Researcher: The starting design is an antibody Fv against a carboxylate-amine ligase from Eubacteriales, possibly just one domain of it.

Target: MNKYILYRNGVYEENEDDGEGREAEELVAVEYGQALDDVLEDILRDIRDDLTSMDEYAKCGADAYGPIDEDYDNAPFNFMGVVIPPAAEKNILIDYTVEVEEQ

Starting design: VH: EVQLLESGGGLVQPGGSLRLSCAASGFTIRKKDMNWVRQAPGKGLEWVSSIKKRGGRTYYADSVKGRFTISRDNSKNTLYLQMNSLRAEDTAVYYCAGDLLRGILGVWGQGTTVTVSS VL: DIQMTQSPSSLSASVGDRVTITCRSSQRISKMLNWYQQKPGKAPKLLIFVARFQRSGVPSRFRGSGSETDFTLTISGLQPEDSATYYCQQLNSSPLTFGGGTKVEIK

Predicted complex (target, then binder):
């Protein structure tokens, strides 16, 4: 049984200047399972819930994707949230990671 | 203004070595995953290597593994590609690219040309 | 490795036309696909990420769709400045892989 710990690591606005995102590691959720695949839907739901719980994004489209990246079997696992503001503003990309602790 | 500028390309003999540089301005590479992508004359795009933000874990295409080394110097805001044991098939334009987020190549340099020929 | 197959390899169309470019992956990749535009002598430019999201500043005539193994880039109302080669790229797993490209020419 493994403990899967979901963190939100940063918010990155889409733009040509590609300015530095705001980095702040925040604990979002904890899930328990035998493997990542056992908790994957829960993690994606936790990300969507995290996005829709923030007042600044309450009226936006939001979705969750992952795991993203090459080493699917190796923690930390990478996930992404995407927020689409209703005023045709820039997309907002949110970086999430999942750490694993063996129990 | 966000820019990436590659340098260090040139003509080199098979078996030779070359180091490419990619200077970034308008953003800090420390917080970005960075990549090298190449394009042989008249051909498509091929990913070559990545270095992850934080921890600096590196990844390589099989065609270059063991011969190429990606690195960065955060104090100089510069990405590097050390290329050893060069082969004719390494001839390409080499692009430096930075991620918007993991695997989304949102910022590209102009490229630098490497020609490996006798 | 995940192979990305683009079709057609080239096409020729008139200003105002609707063109469709397809990209097929050898494995299921969810929606983990980007589209790039490259003009001769220039670096690629990101157009669409994660199958359907337009990069800021990209004209609304560019639309991406699809999931799993089959993806499309549609240009509705082709303009002269859209003459370029278009590449798909999967970001589902390493190594990142690109399609072979689709060259779009204006008649």
């Amino acid at each position: 049984m493994n403990k899967y710990i979901l963190y939100r690591n940063g918010v990155y606005e889409e733009n040509e200047d590609d300015g530095e995102g705001r980095e702040a590691e925040e604990l979002v959720a904890v899930e328990y399972g035998q493997a990542l695949d056992d908790v994957l839907e829960d993690i994606l739901r936790d990300i969507r819930d995290d996005l829709t719980s923030m007042d600044e994004y309450a009226k936006c489209g939001a979705d969750a994707y992952g795991p993203i990246d090459e080493d699917y079997d190796n923690a930390p696992f990478n996930f992404m949230g995407v927020v689409i503001p209703p005023a045709a503003e820039k997309n907002i990309l949110i970086d999430y990671t999942v750490e694993v602790e063996e129990q | 203004e966000v820019q990436l500028l590659e340098s260090g390309g040139g003509l080199v003999q098979p078996g030779g070595s070359l180091r490419l540089s990619c200077a970034a301005s308008g953003f800090t590479i420390r917080k970005k995953d960075m990549n090298w992508v190449r394009q042989a004359p008249g051909k498509g795009l091929e990913w070559v290597s990545s270095i992850k933000k934080r921890g600096g874990r590196t990844y390589y295409a099989d065609s270059v593994k063991g011969r190429f080394t990606i690195s960065r110097d955060n104090s100089k805001n510069t990405l590097y590609l050390q290329m050893n044991s060069l082969r004719a098939e390494d001839t390409a334009v080499y692009y430096c690219a930075g991620d918007l987020l993991r695997g989304i190549l949102g910022v590209w340099g102009q490229g630098t040309t490497v020609t490996v020929s006798s | 490795d995940i192979q990305m197959t683009q079709s057609p390899s080239s096409l020729s169309a008139s200003v105002g036309d609707r063109v469709t470019i397809t990209c097929r992956s050898s494995q299921r990749i969810s929606k983990m696909l980007n589209w790039y535009q490259q003009k001769p002598g220039k670096a690629p430019k990101l157009l669409i990420f994660v199958a359907r999201f337009q990069r800021s500043g990209v004209p609304s005539r560019f639309r991406g769709s699809g999931s799993e193994t089959d993806f499309t880039l549609t240009i509705s109302g082709l303009q002269p400045e859209d003459s370029a080669t278009y590449y798909c790229q999967q970001l589902n797993s390493s190594p990142l892989t690109f399609g072979g490209g689709t060259k779009v020419e204006i008649k």

Numbering is sequential along each chain. How does it sit?

Modeller: All structures and binding outcomes here are computed, not measured. The antibody covers a sheet bordered by acidic loops. In CDR-H3, heavy-chain Leu101 and Ile104 rest on target Met80, while Arg102 pairs with target Asp95. Light-chain CDR-L1 and CDR-L2 gather around target Tyr65. This design is our baseline until a mutant improves on it.

Researcher: What about heavy-chain Asp99 to Tyr, in CDR-H3? The aspartate has no steady target contact.

Modeller: Predicted binding is weaker, so the baseline stays. The tyrosine hydrogen-bonds to the backbone of target Glu16, but heavy-chain Arg57 loses its salt bridge to target Asp71. The bulky ring may disturb how the antibody sits.

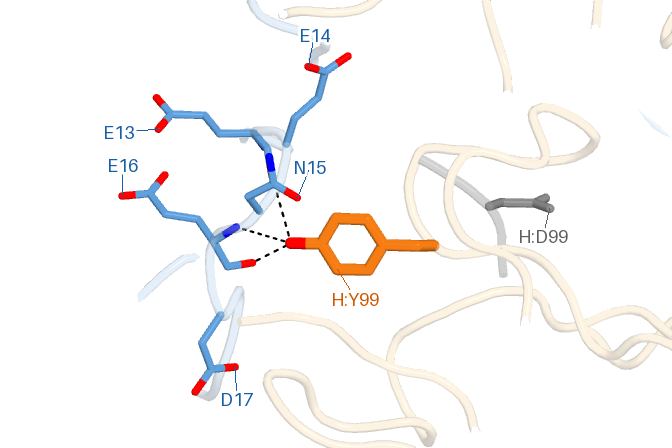
Heavy-chain Asp99 to Tyr beside target Glu14, Asn15 and Glu16, with the old side chain gray, the new one orange and target residues blue. Here and below, any dashes link polar atoms that lie close in one sampled model; a bond that most other predictions lack is treated as absent in the text.

Researcher: And light-chain Ser56 to Pro, in CDR-L2? The serine touches target Lys90, and its backbone hydrogen-bonds to target Glu14.

Modeller: This weakens predicted binding. Proline touches both residues, but the hydrogen bond disappears, probably because proline has no backbone NH to donate.

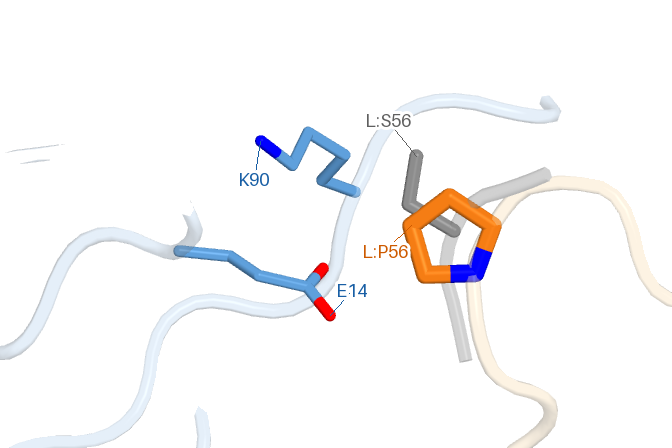
Light-chain Ser56 to Pro with target Glu14 and Lys90.

Researcher: Take light-chain Lys31 to Leu, Met32 to Ile and Ser93 to Arg. In CDR-L1, Lys31 and Met32 touch target Tyr65, with Met32 also meeting Ile68. Ser93, in CDR-L3, grazes target Asp69 and Glu70.

Modeller: Predicted binding is about the same, and none is kept. Leucine and isoleucine preserve the old contacts, suggesting that nonpolar packing suffices there. The arginine reaches target Tyr72 and forms a salt bridge with Asp73, with no net benefit to the mutant.

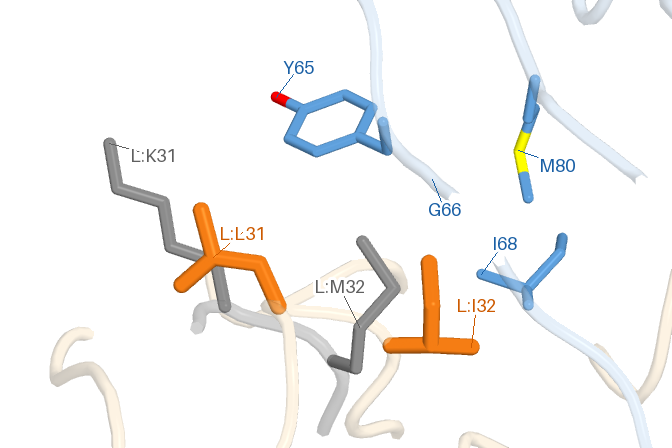
Light-chain Met32 to Ile and Lys31 to Leu near target Tyr65 and Ile68.

Researcher: What about heavy-chain Phe27 to Tyr and Arg57 to Lys, with light-chain Ser56 to Asn? Phe27 has no steady contact, Arg57 pairs with target Asp71, and Ser56 meets target Glu14 and Lys90.

Modeller: Predicted binding hardly moves, leaving the baseline in place. The tyrosine only brushes target Asp17, lysine retains the salt bridge, and asparagine retains the backbone bond to Glu14. The substitutions seem to do much the same jobs.

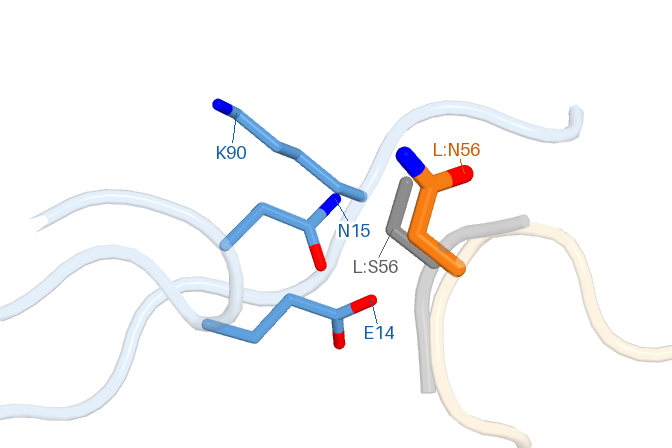
Light-chain Ser56 to Asn with target Glu14, Asn15 and Lys90.

Researcher: How does light-chain Phe53 to His fare? This CDR-L2 ring lies against target Tyr65, Val82 and Ile84.

Modeller: Predicted binding is stronger, and this becomes the baseline. Histidine keeps those contacts, reaches target Asp63 and hydrogen-bonds to Tyr65. Light-chain Arg55 and Ser56 also gain hydrogen bonds to target Asn15 and Glu14, respectively. A polar ring probably suits this boundary between hydrophobic and polar surface.

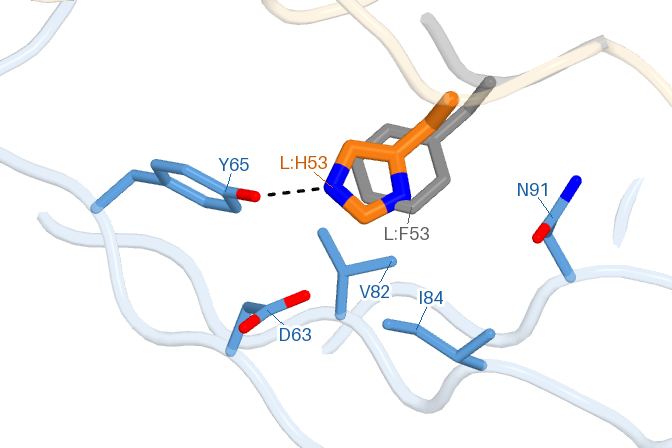
Light-chain Phe53 to His among target Asp63, Tyr65, Val82 and Ile84.

Researcher: Consider heavy-chain Gly55 to Asn with light-chain Gln54 to Leu and Asn92 to Gln. Gly55 has no steady contact. Gln54 bonds through its backbone to target Asn91, and Asn92, in CDR-L3, pairs backbone to backbone with target Asp69 and Glu70.

Modeller: The mutant has stronger predicted binding, so all three enter the baseline. Heavy-chain Asn55 stays off the target, and Leu54 keeps the backbone bond. Gln92 holds Asp69 and trades Glu70 for the backbone of target Pro67. Its longer reach may help, but no mutation can be credited alone, and heavy-chain Lys31 and Lys53 lose salt bridges.

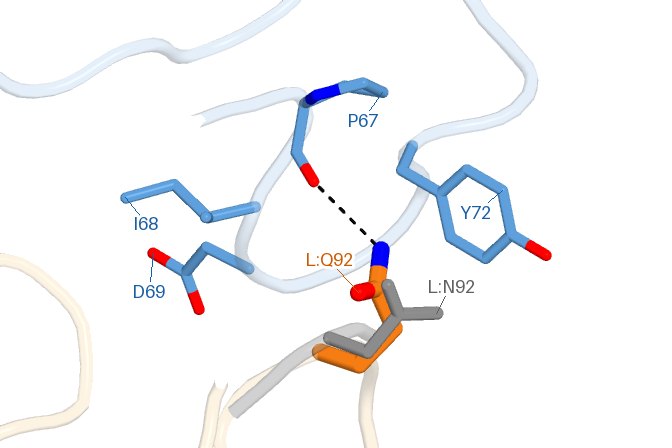
Light-chain Asn92 to Gln beside target Pro67, Ile68 and Asp69.

Researcher: What does light-chain Lys31 to His do? The lysine leans on target Tyr65.

Modeller: It leaves predicted binding essentially unchanged and is not kept. Histidine touches Tyr65 too, as leucine does, so this contact apparently needs no positive charge.

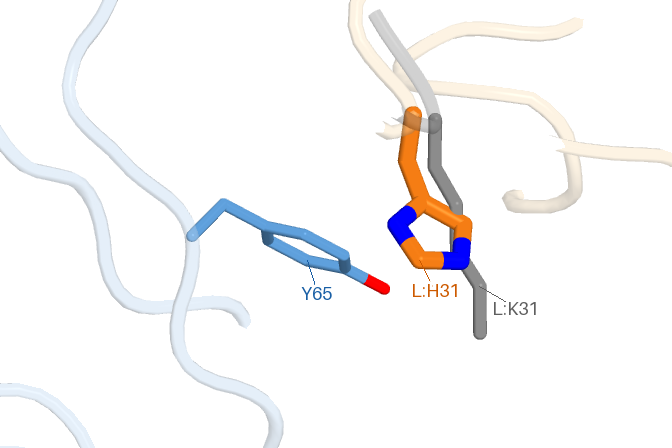
Light-chain Lys31 to His beside target Tyr65.

Researcher: And heavy-chain Lys32 to Leu with Leu100 to Gly? Lys32, in CDR-H1, has no steady contact, while Leu100, in CDR-H3, skims target Tyr12, Glu14 and Leu93.

Modeller: Predicted binding is far weaker. Leu32 stays off the target, glycine just grazes Tyr12, and light-chain Arg55 loses its salt bridge to Glu14. These contacts hardly explain so large a drop. Glycine might loosen CDR-H3, or removing a positive charge might matter against this acidic target.

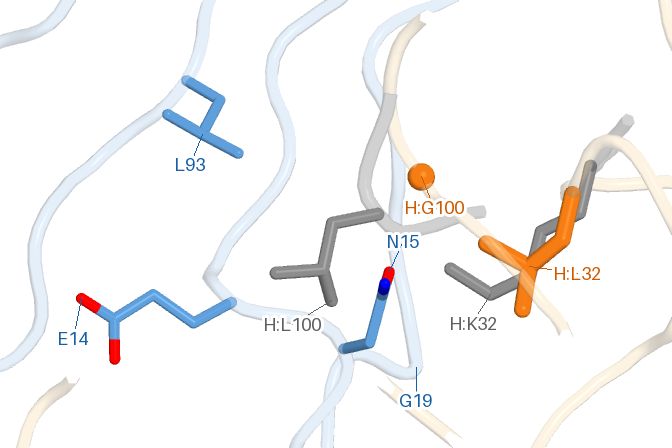
Heavy-chain Leu100 to Gly and Lys32 to Leu near target Glu14, Gly19 and Leu93.

Researcher: Suppose we combine heavy-chain Leu100 to Ile with light-chain Arg52 to Leu and Ser56 to Glu. Leu100 makes those glancing contacts, Arg52 in CDR-L2 pairs with target Asp63, and Ser56 meets target Glu14 and Lys90.

Modeller: The combination gives weaker predicted binding. Isoleucine settles against target Leu93, and glutamate keeps the serine's contacts while hydrogen-bonding to target Asn15. Leu52, however, loses touch with the target. The missing salt bridge and the added negative charge are both plausible causes.

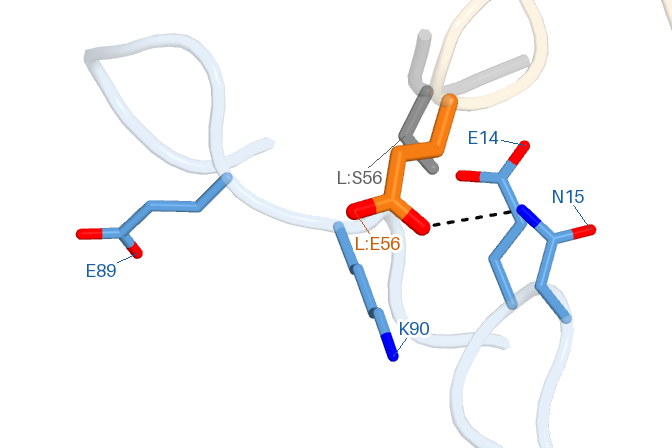
Light-chain Ser56 to Glu with target Glu14, Asn15 and Lys90.

Researcher: What about light-chain Ser30 to Arg and Met32 to Phe, in CDR-L1? Ser30 has no steady contact, and Met32 lies against target Tyr65 and Ile68.

Modeller: Together they make predicted binding stronger and form the new baseline. Arginine rests against target Pro67 and hydrogen-bonds to its backbone. Phenylalanine covers target Tyr65, Gly66 and Ile68, and light-chain Leu91 now touches Ile68, though it loses a backbone bond to Asp69. The pair probably fits this stretch more closely, but their shares cannot be separated.

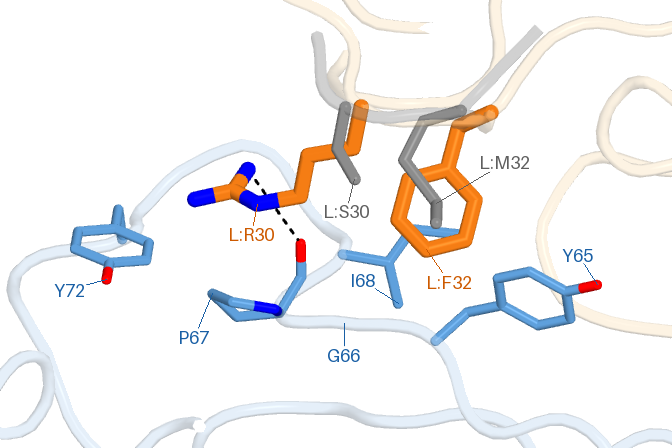
Light-chain Met32 to Phe and Ser30 to Arg along target Tyr65, Gly66, Pro67 and Ile68.

Researcher: How about heavy-chain Ile104 to Asn with light-chain Leu91 to Val? Ile104 touches target Met80, and Leu91, in CDR-L3, touches target Ile68.

Modeller: Here predicted binding is much weaker. Neither replacement holds a steady contact, and the antibody shifts, pulling heavy-chain Leu101 off target Tyr12 and Met80. New salt bridges to target Asp69 and Asp71 do not compensate. Making one side chain polar and shortening the other likely undermines the hydrophobic center.

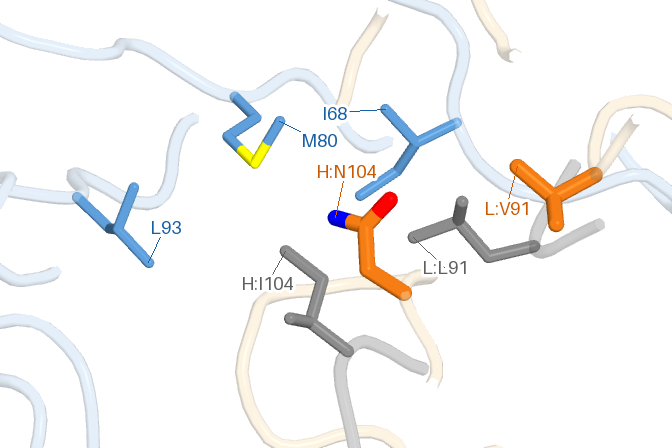
Heavy-chain Ile104 to Asn and light-chain Leu91 to Val near target Ile68, Met80 and Leu93.

Researcher: Take light-chain His53 to Lys, Leu54 to Glu and Arg55 to Tyr. His53 contacts target Asp63, Tyr65, Val82 and Ile84. Leu54's backbone bonds to target Asn91, and Arg55 pairs with target Glu14 and hydrogen-bonds to Asn15.

Modeller: Predicted binding is far weaker, and the antibody has no reliable placement, so new contacts cannot be described. Losing both the histidine ring and the arginine's charge may strip CDR-L2 of its grip.

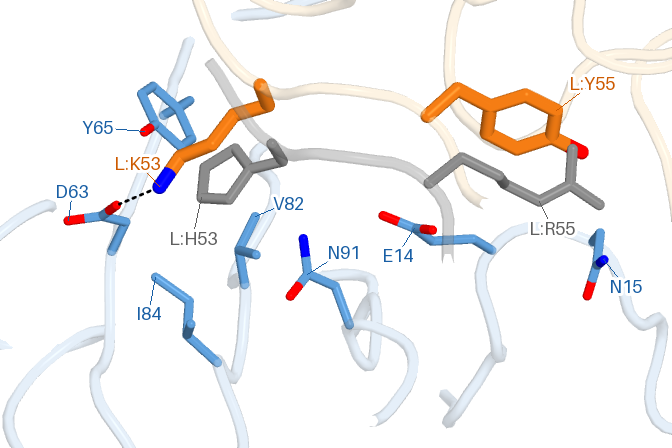
Light-chain His53 to Lys and Arg55 to Tyr with target Glu14, Asn15, Asp63 and Tyr65.

Researcher: And heavy-chain Lys31 to Arg with light-chain Arg30 to His and Phe32 to Tyr? Lys31, in CDR-H1, pairs with target Asp18 and touches Glu20. Arg30 holds target Pro67, and Phe32 covers target Tyr65, Gly66 and Ile68.

Modeller: Weaker predicted binding results. Tyrosine keeps the ring contacts and hydrogen-bonds to Gly66's backbone, but histidine lets go of Pro67. The new arginine touches target Glu23 instead of Asp18, and heavy-chain Arg102 loses its salt bridge to target Asp69. These losses probably outweigh the gains.

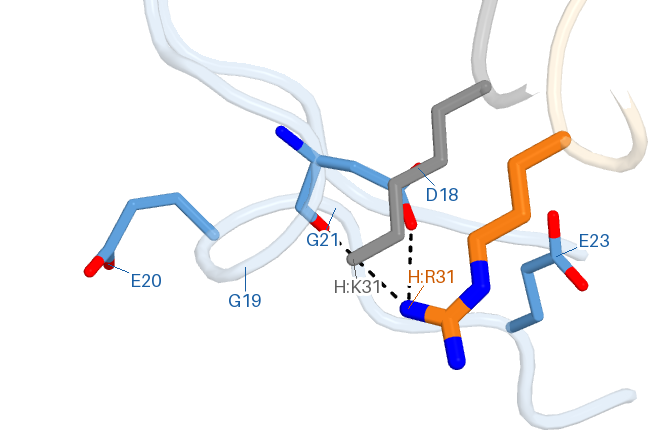
Heavy-chain Lys31 to Arg near target Asp18, Glu20 and Glu23.

Researcher: What about light-chain Arg30 to Gln, Lys31 to Glu and His53 to Phe? Arg30 holds target Pro67, Lys31 touches target Tyr65, and His53 hydrogen-bonds to target Asp63 and Tyr65.

Modeller: This mutant is weaker in predicted binding. Glutamine retains only the bond to Pro67's backbone, and glutamate still touches Tyr65. Phenylalanine forfeits histidine's hydrogen bonds, undoing the earlier favorable mutation. Making CDR-L1 more negative may add to the cost.

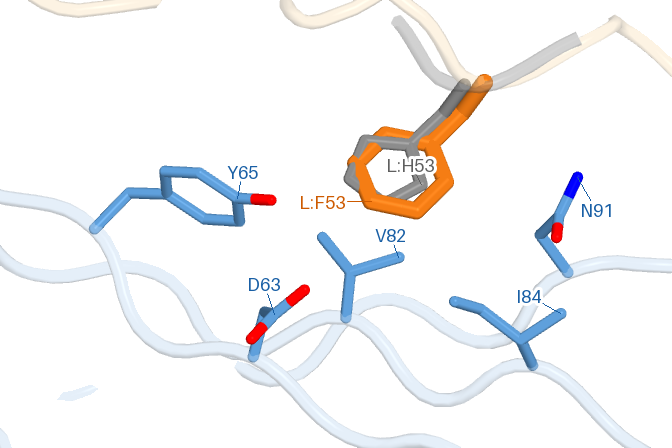
Light-chain His53 to Phe among target Asp63, Tyr65, Val82 and Ile84.

Researcher: Consider heavy-chain Arg102 to His with light-chain His53 to Met. Arg102 forms salt bridges with target Asp69 and Asp95, touches Ile68 and hydrogen-bonds to Asn78. His53 spans target Asp63, Tyr65, Val82 and Ile84.

Modeller: Predicted binding becomes much weaker. His102 still touches Ile68 and Asn78 and hydrogen-bonds to Asp95, but its salt bridges are gone. Methionine touches only Ile84. Shorter, mostly neutral histidine likely cannot span the aspartates, while methionine lacks the polar ring; either could dominate the loss.

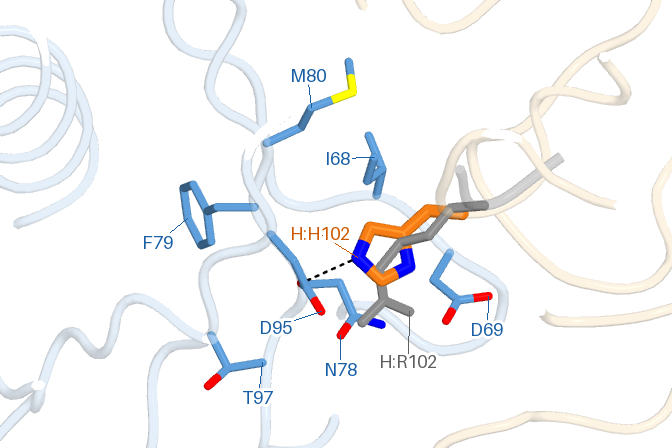
Heavy-chain Arg102 to His with target Ile68, Asp69, Asn78 and Asp95.

Researcher: And heavy-chain Tyr59 to Trp, in CDR-H2? In this baseline the tyrosine has no steady contact.

Modeller: Predicted binding stays about level, so the baseline stands. The larger ring reaches target Tyr72, but this peripheral contact seems to add little.

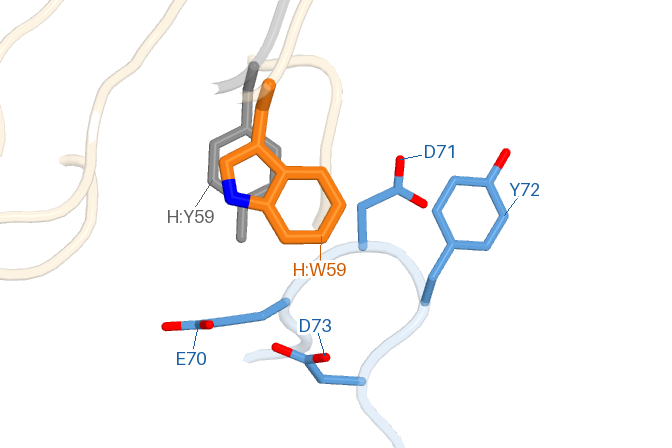
Heavy-chain Tyr59 to Trp near target Asp71, Tyr72 and Asp73.

Researcher: Which design is best overall?

Modeller: The current baseline, with far stronger predicted binding than the start and a confidently modelled interface. It carries heavy-chain Gly55 to Asn and light-chain Ser30 to Arg, Met32 to Phe, Phe53 to His, Gln54 to Leu and Asn92 to Gln.

Final design: VH: EVQLLESGGGLVQPGGSLRLSCAASGFTIRKKDMNWVRQAPGKGLEWVSSIKKRNGRTYYADSVKGRFTISRDNSKNTLYLQMNSLRAEDTAVYYCAGDLLRGILGVWGQGTTVTVSS VL: DIQMTQSPSSLSASVGDRVTITCRSSQRIRKFLNWYQQKPGKAPKLLIFVARHLRSGVPSRFRGSGSETDFTLTISGLQPEDSATYYCQQLQSSPLTFGGGTKVEIK

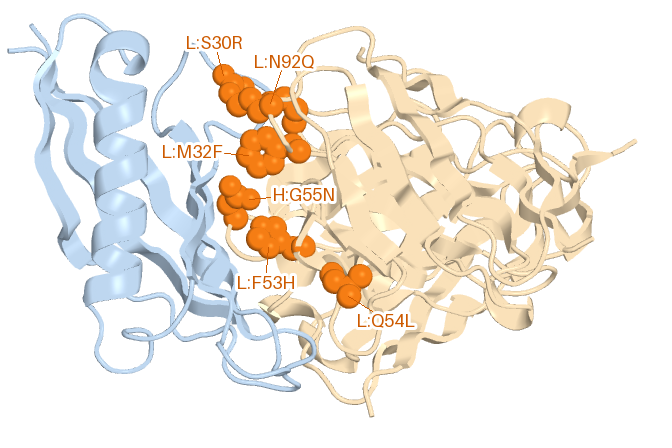
The whole final complex, with the target pale blue, the binder pale orange and side chains that differ from the start as orange spheres.

Researcher: So what does this target want from a binder?

Modeller: The predictions favor a hydrophobic center bordered by positive and hydrogen-bonding side chains. Heavy-chain Leu101 and Ile104 cover target Met80, while light-chain Phe32 and Leu91 cover target Ile68. The clearest preference is light-chain His53, a ring that both packs and hydrogen-bonds beside target Asp63 and Tyr65.

Mostly from combined mutations, they also favor arginine at heavy-chain 102 for target Asp69 and Asp95, and at light-chain 52 and 55 for target Asp63 and Glu14. Long polar side chains at light-chain 30 and 92 suit the backbone of target Pro67. Light-chain 31 tolerates variety, and extra contacts around target Tyr72 bring little.

They disfavor proline at light-chain 56 and tyrosine at heavy-chain 99, along with combinations that shrink central hydrophobic side chains, make them polar, or make the antibody's face more negative.